The target is [ribosomal protein bS18]-alanine N-acetyltransferase from Kangiellaceae.

Target sequence: MNNHSIRPLNQQDLARVCQIEQLAYSIPWSDSLHQSCLDSNYPSLVLEFEEQIEGYCIFNYLYDECHLMNIAVNPKLQGHGLAQELMKAMYLACKERGMVKTILEVRAGNQRAIDFYLQQGFEQIGLRKRYYKNENGREDAIVMEKPL

Starting minibinder sequence: MKSKSDDDDDDDDDDEEDIEEFQKLFEEKQKYMKQLRKTEKELKKVKKEAKKSKDKSDKKKLKKLKKKFKYYLKKAKAKHNELIFLFNQ

This is the structural model for those sequences.
Amino acid sequence: MNNHSIRPLNQQDLARVCQIEQLAYSIPWSDSLHQSCLDSNYPSLVLEFEEQIEGYCIFNYLYDECHLMNIAVNPKLQGHGLAQELMKAMYLACKERGMVKTILEVRAGNQRAIDFYLQQGFEQIGLRKRYYKNENGREDAIVMEKPL
Amino acid sequence: MKSKSDDDDDDDDDDEEDIEEFQKLFEEKQKYMKQLRKTEKELKKVKKEAKKSKDKSDKKKLKKLKKKFKYYLKKAKAKHNELIFLFNQ
Repeated sequence: MNNHSIRPLNQQDLARVCQIEQLAYSIPWSDSLHQSCLDSNYPSLVLEFEEQIEGYCIFNYLYDECHLMNIAVNPKLQGHGLAQELMKAMYLACKERGMVKTILEVRAGNQRAIDFYLQQGFEQIGLRKRYYKNENGREDAIVMEKPL
Repeated sequence: MKSKSDDDDDDDDDDEEDIEEFQKLFEEKQKYMKQLRKTEKELKKVKKEAKKSKDKSDKKKLKKLKKKFKYYLKKAKAKHNELIFLFNQ
């Protein structure tokens, strides 16, 4: 059952991408940072669900490694496997570029995301102390990787 | 200017400084990545020549190029990590 399509992110998508960012994150990227990634040609995908953009991911390359920078799906659409479909599309794009692994950082307190990445075949490889800003200070980041 | 966490009005000034820092770090990363790709290309060329000629001077060239490759990779990775940190401020 395929109610979605995934394609490269473009300028016309950015307003909706920023809306999803605001819905999904308590400390969102700024609109200007999203624009900067687009202007710098960061590889980026959008997910259309029932003809509306409802998810995106932004990643980057470092020699033979793919770094997942940001991923979000409209919170109202949880339970449809949409984040997994975005990840699958990203893995394919990275493999086509000759990348040998994907790396990401995730908030240590975000157990739901950690569990999701573990199920995707990521494993923890490190910790960055006081890496993320939060309401009252800073939170550690768990560094995770998955071979492609 | 003030830190990002002091005041709601600071967000506009922080965005401009973040964009400028992003551009600086991105350009620096891309410069090191360009040198890394050039070094990798030369490594492949010298490996092919060394296999054909079996010349001792080609081993010395390979050693120098491998060291140069590791240097540029280290530099590119450092800039890449600074960019990731900037995104997560």

All structures and binding effects here are predicted by computation, not measured in the laboratory.

With A76V in the binder's second helix, predicted binding comes out about equal to the reference, initially the starting design. Valine, like alanine, only grazes target L62. Binder K77 gains a salt bridge to target E65, but K77 and binder M33 both leave L62, so gains and losses may cancel. The mutation is not kept.

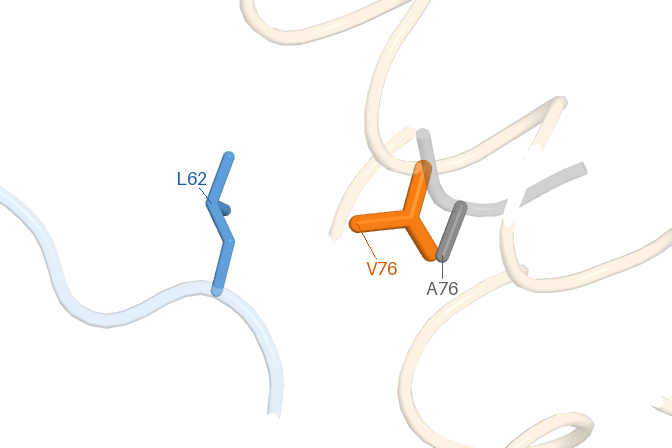
A76V beside target L62, with the old side chain in gray, the new one in orange and target residues in blue. Here and below, any dashes link polar atoms that lie close in one sampled model; the text follows the consensus of the predictions, so the two can differ.

If A76M is made, the binder is expected to bind equally well. The longer methionine does rest against target L62, but binder K77 again trades that leucine for target E65. Extra bulk here brings no apparent net benefit, and A76 stays.

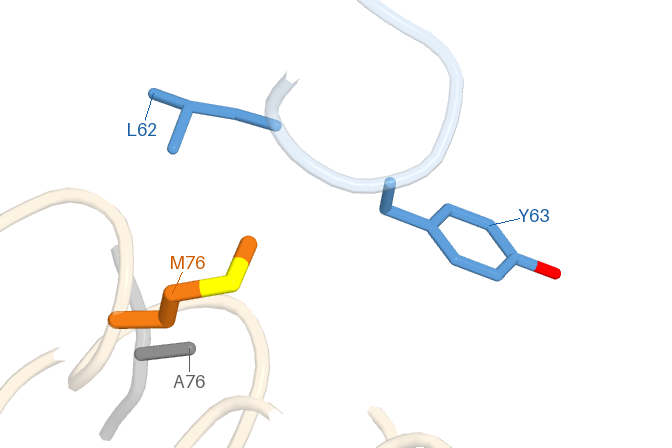
A76M with target L62 and Y63.

K77R yields a binder predicted to grip the target more firmly than the reference. At this second-helix position, lysine lies against target L62. Arginine keeps that contact and adds a salt bridge to target E65. Its reach and broad charged tip probably let it serve both partners, where lysine manages one or the other. This design becomes the reference.

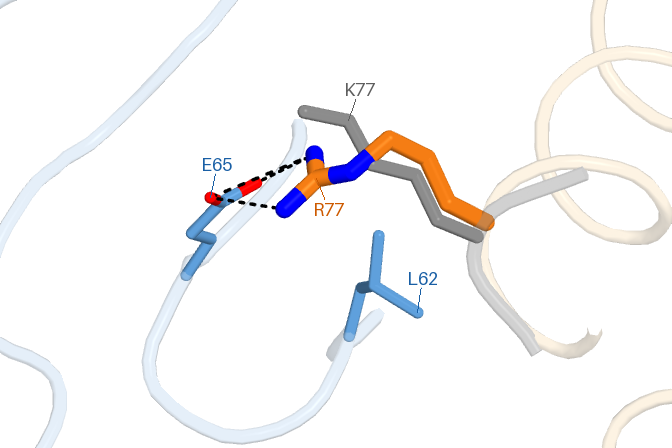
K77R with target L62 and E65.

With F85I, near the binder's C-terminus, modelled binding is about level with the reference. Phenylalanine packs against target Y131, which isoleucine hardly reaches, while binder R37 gains a hydrogen bond to the backbone of target Y63. Either the ring contact matters little or the new bond offsets its loss. F85 is retained.

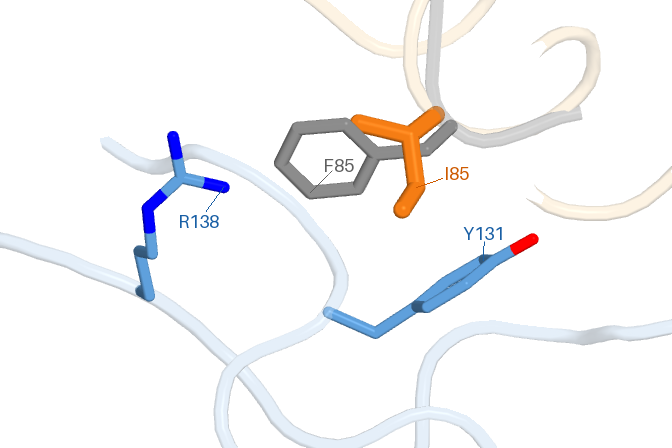
F85I with target Y131 and R138.

If F69Y and F85M are made together, the binder is predicted to bind far worse. Both second-helix positions keep their partners, target Y63 and Y131 respectively. Binder I84 regains contact with target H67, and binder F87 loses target Y42. These small shifts do not explain so large a drop, and neither mutation can be singled out. Both are discarded.

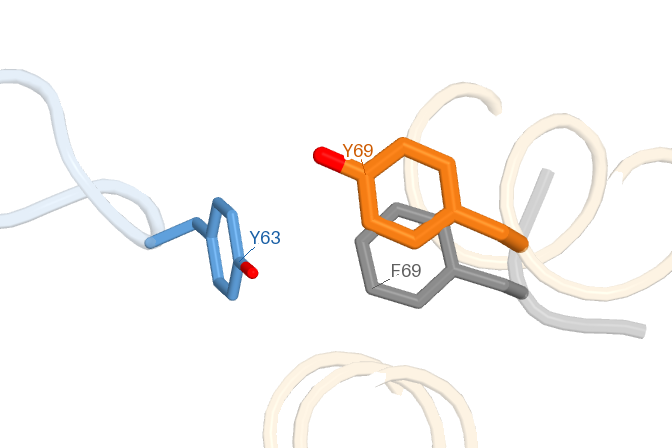
F69Y with target Y63.

M33L with H80Y yields a binder with a much weaker predicted grip. In the first helix, methionine covers target L62 and Y63, whereas leucine reaches only L62. In the second, tyrosine packs against target N60, L62 and H67 but lacks the histidine's hydrogen bond to H67. Binder K29 also loses its bond to the backbone of target Y61. Shorter reach at 33 or a bulkier ring at 80 could be responsible, and neither is kept.

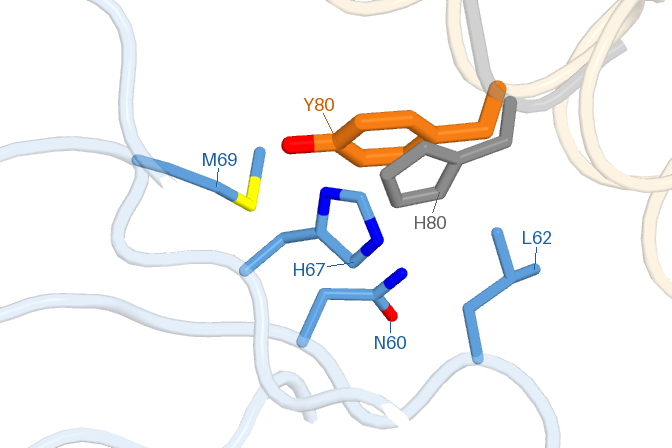
H80Y with target N60, L62, H67 and M69.

With D15H, at the start of the first helix, computed binding is about unchanged. Histidine leans on target S32, which aspartate only brushes. Covering this small polar side chain more fully seems to be worth little, and D15 remains.

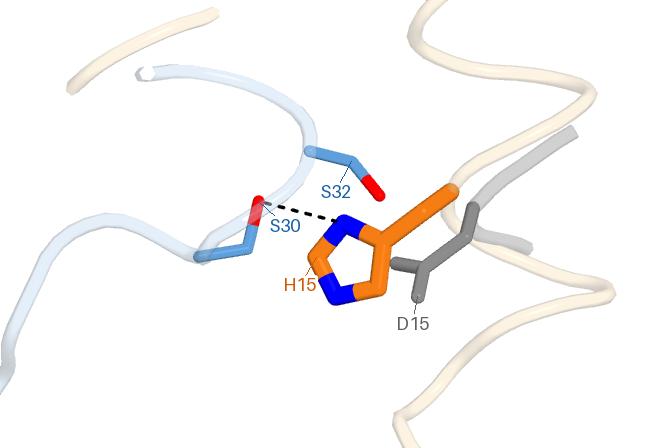
D15H with target S30 and S32.

If N81K is made in the second helix, the binder is expected to bind worse. Asparagine makes only glancing contact with target R128. Lysine lies against it, bringing like charges together, and the repulsion probably outweighs a new hydrogen bond from the backbone of binder F85 to target Y131. The mutation is dropped.

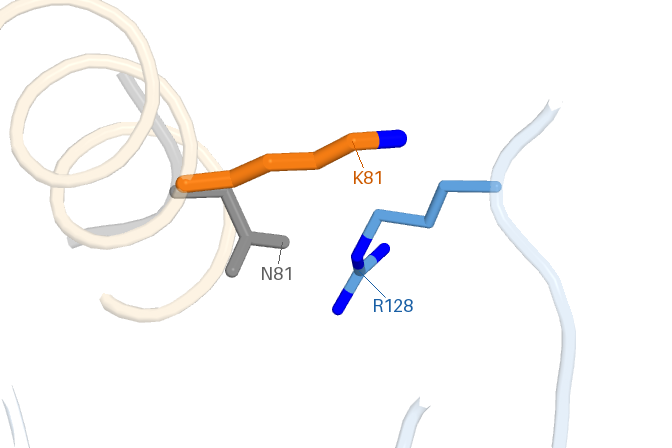
N81K with target R128.

M33N with E40N yields a binder predicted to hold the target far less firmly. At position 33, nonpolar packing on target L62 and Y63 gives way to a hydrogen bond with the Y63 backbone. At position 40, also in the first helix, asparagine packs and hydrogen-bonds with Y63 as glutamate does. Losing methionine's cover is a plausible cause, though the pair does not separate the effects. The reference stands.

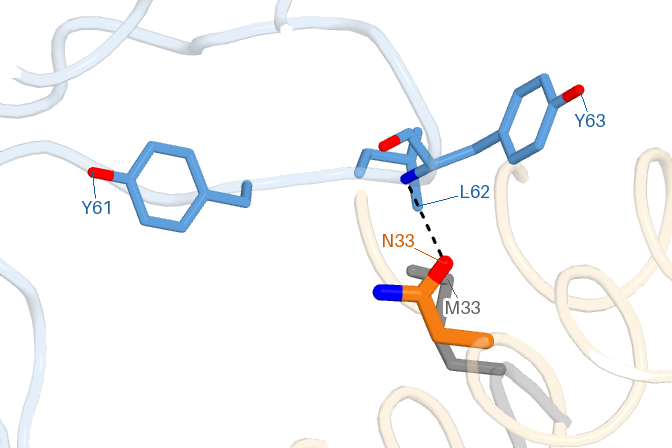
M33N with target Y61, L62 and Y63.

With H80Q, predicted binding comes out weaker. Histidine packs against target L62 and H67 and hydrogen-bonds to H67, while glutamine gives these up to bond with target N60. Binder R77 also ends up near the like charge of target K101. A compact polar ring appears to suit this site on the target's strands better than a flexible amide, so H80 stays.

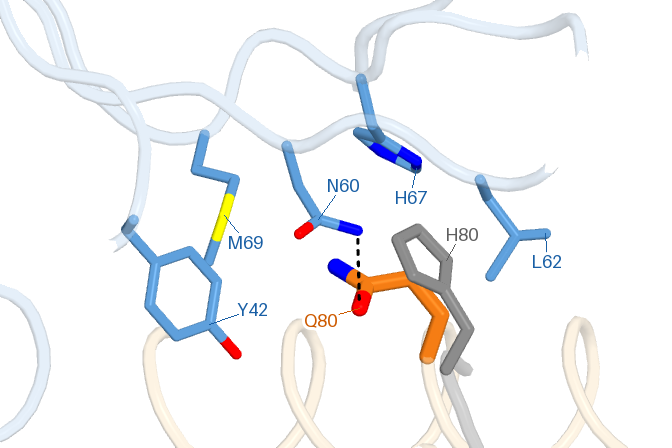
H80Q with target Y42, N60, L62, H67 and M69.

If I84L is made, the binder is modelled to bind equally well. Both isomers sit against target M69 and Y131 from the end of the second helix. Added contacts elsewhere, including binder F22 with target L33 and C37, bring no clear gain. The mutation is not adopted.

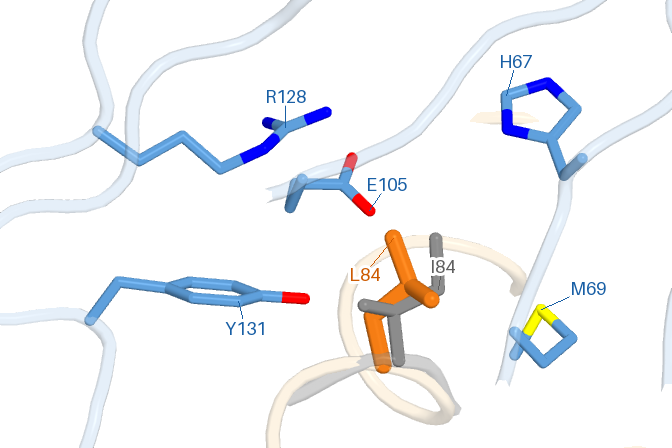
I84L with target H67, M69, E105, R128 and Y131.

I84M with F87M yields a binder predicted to grip more firmly. M84 keeps target M69 but leaves Y131. M87 keeps the phenylalanine's contacts with target W29, L33 and M69 but leaves C37 and Y42. Binder F22 shifts from target S40 to C37, and binder H80 hydrogen-bonds to target N60. Flexible methionines may fit this nonpolar patch more comfortably despite touching less of it, though neither can be credited alone. Both join K77R in the new reference.

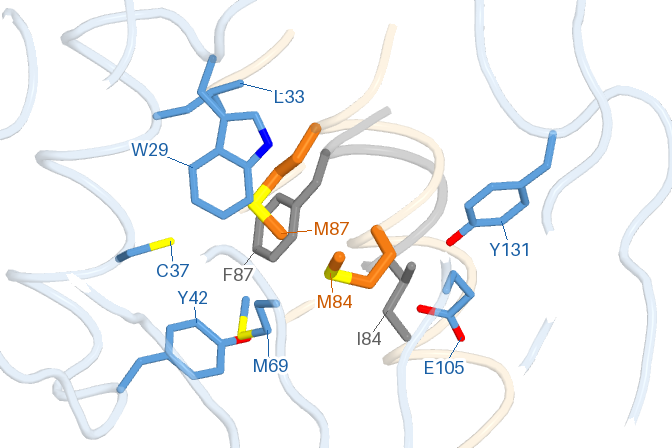
I84M and F87M with target W29, L33, C37, Y42, M69, E105 and Y131.

With M33N alone, computed binding is weaker than for the new reference. Asparagine still contacts target L62 and adds a hydrogen bond to the backbone of target Y63, as does binder R37. These bonds apparently cannot make up for putting a polar amide against leucine in place of methionine. M33 is retained.

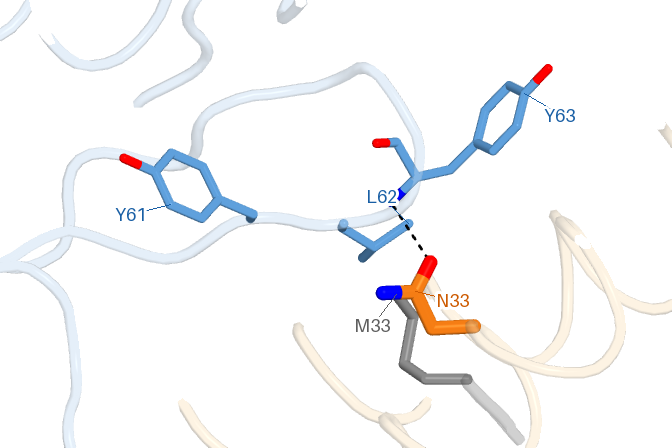
M33N with target Y61, L62 and Y63.

If M33N is combined with F85Y, the binder is expected to bind worse. N33 now only skims target Y61 and L62. Y85 preserves the phenylalanine's packing on target Y131 and R138 and adds a hydrogen bond to R138. Since M33N is unfavorable alone, it is the likelier cause, and F85Y does not rescue it. Neither is carried forward.

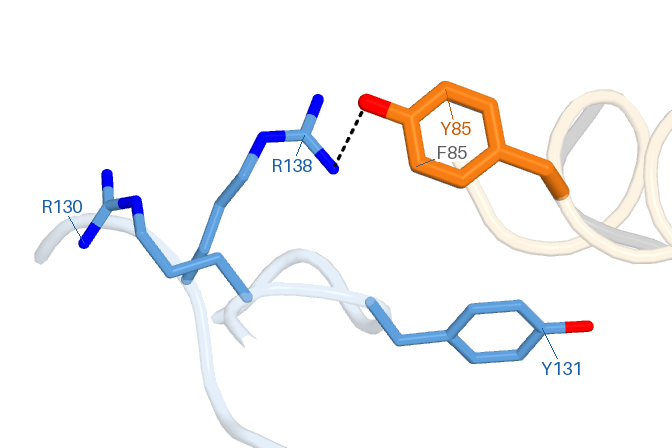
F85Y with target R130, Y131 and R138.

D15E with N88G yields a binder with a looser predicted grip. Glutamate rests on target S32, as aspartate does in this reference. Near the binder's C-terminus, glycine loses the asparagine's hydrogen bond to target W29 and most of its contact with target Y132, and binder H80 parts from target N60. Removing a side chain, and perhaps loosening the helix end, makes N88G the likelier cause, though it is not tested alone. Both are dropped.

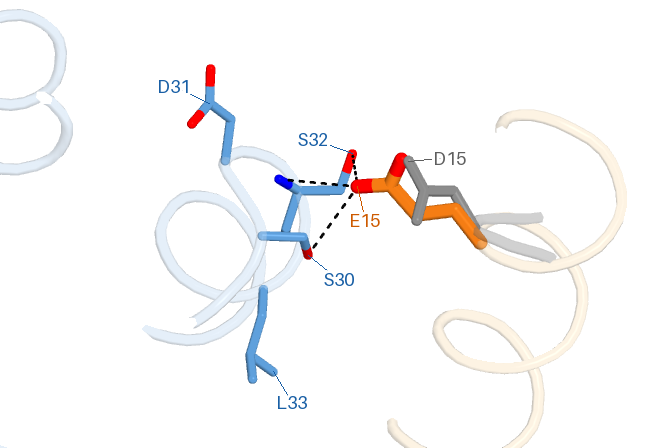
D15E with target S30, D31, S32 and L33.

With R37N and F85Y, predicted binding comes out about equal to the reference. Position 37, in the first helix, has no lasting target contact with either residue. Y85 again packs against target Y131 and R138 and hydrogen-bonds to R138. That bond seems to add little, perhaps because water can satisfy both groups just as well. The reference is unchanged.

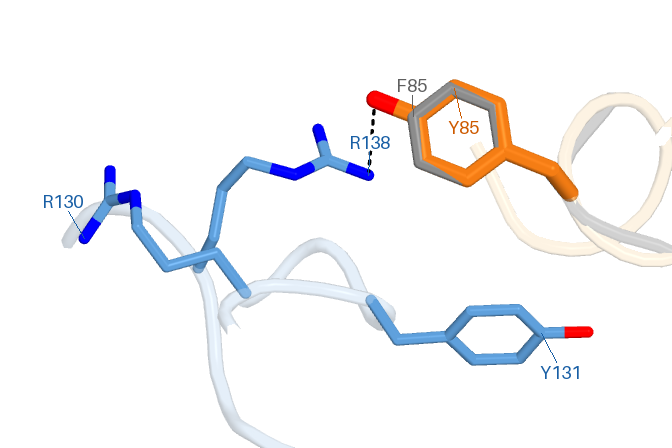
F85Y with target R130, Y131 and R138.

If F26M is made in the first helix, the binder is predicted to bind worse. Phenylalanine spans target S40 and Y42, whereas methionine reaches only Y42, and binder H80 loses its packing on target N60. The broad ring probably covers this surface better, so F26 stays.

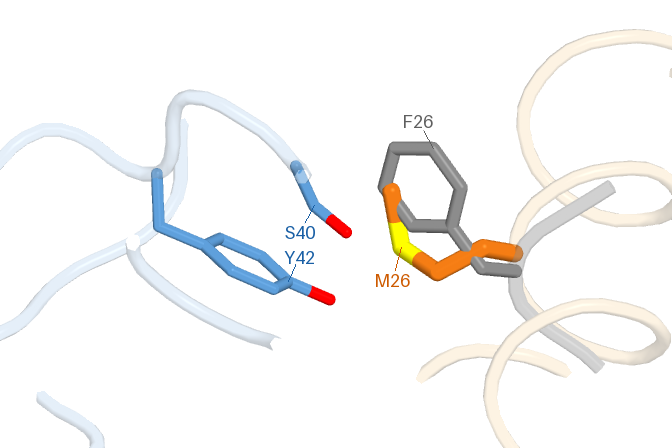
F26M with target S40 and Y42.

The best design carries K77R, I84M and F87M. It is predicted to bind far better than the starting design, with a confidently modelled interface.

Final sequence: MKSKSDDDDDDDDDDEEDIEEFQKLFEEKQKYMKQLRKTEKELKKVKKEAKKSKDKSDKKKLKKLKKKFKYYLKKARAKHNELMFLMNQ

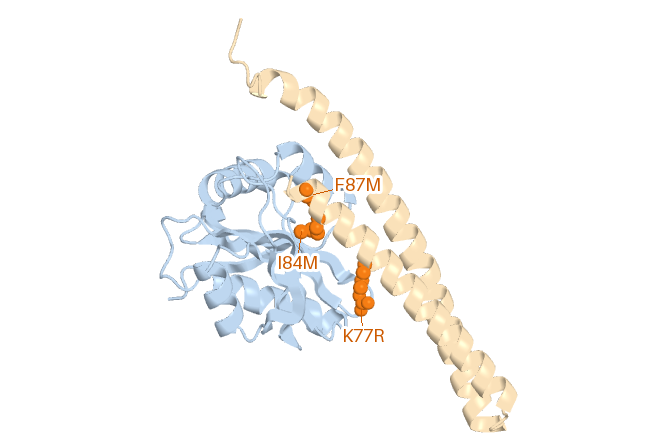
The final complex, with the target in pale blue, the binder in pale orange and the side chains that differ from the start as orange spheres.

The predictions favor a binder that covers target L62 and Y63 with nonpolar side chains and adds well-placed polar partners nearby. That means methionine at binder position 33 and arginine at 77, which reaches both L62 and target E65. Histidine is preferred at 80, against target N60, H67 and M69. Binder L36, E40 and F69 surround target Y63, though none is varied alone.

The predictions also favor methionines at 84 and 87 as a pair, over the patch formed by target W29, L33 and M69, and phenylalanine at 26, across target S40 and Y42. Asparagine at 88 appears worth keeping for its contacts with target W29 and Y132. Binder I19, F22 and Q89 contribute contacts but are untested, while positions 15, 76 and 85 tolerate some substitutions without gain.

The changes to avoid, by these predictions, are a positive charge at 81 beside target R128, asparagine at 33, glutamine at 80 and methionine at 26. The pairs F69Y with F85M, M33L with H80Y, M33N with E40N and D15E with N88G are also disfavored. An extra contact or hydrogen bond often leaves predicted binding no stronger, so each is best weighed against the packing it displaces.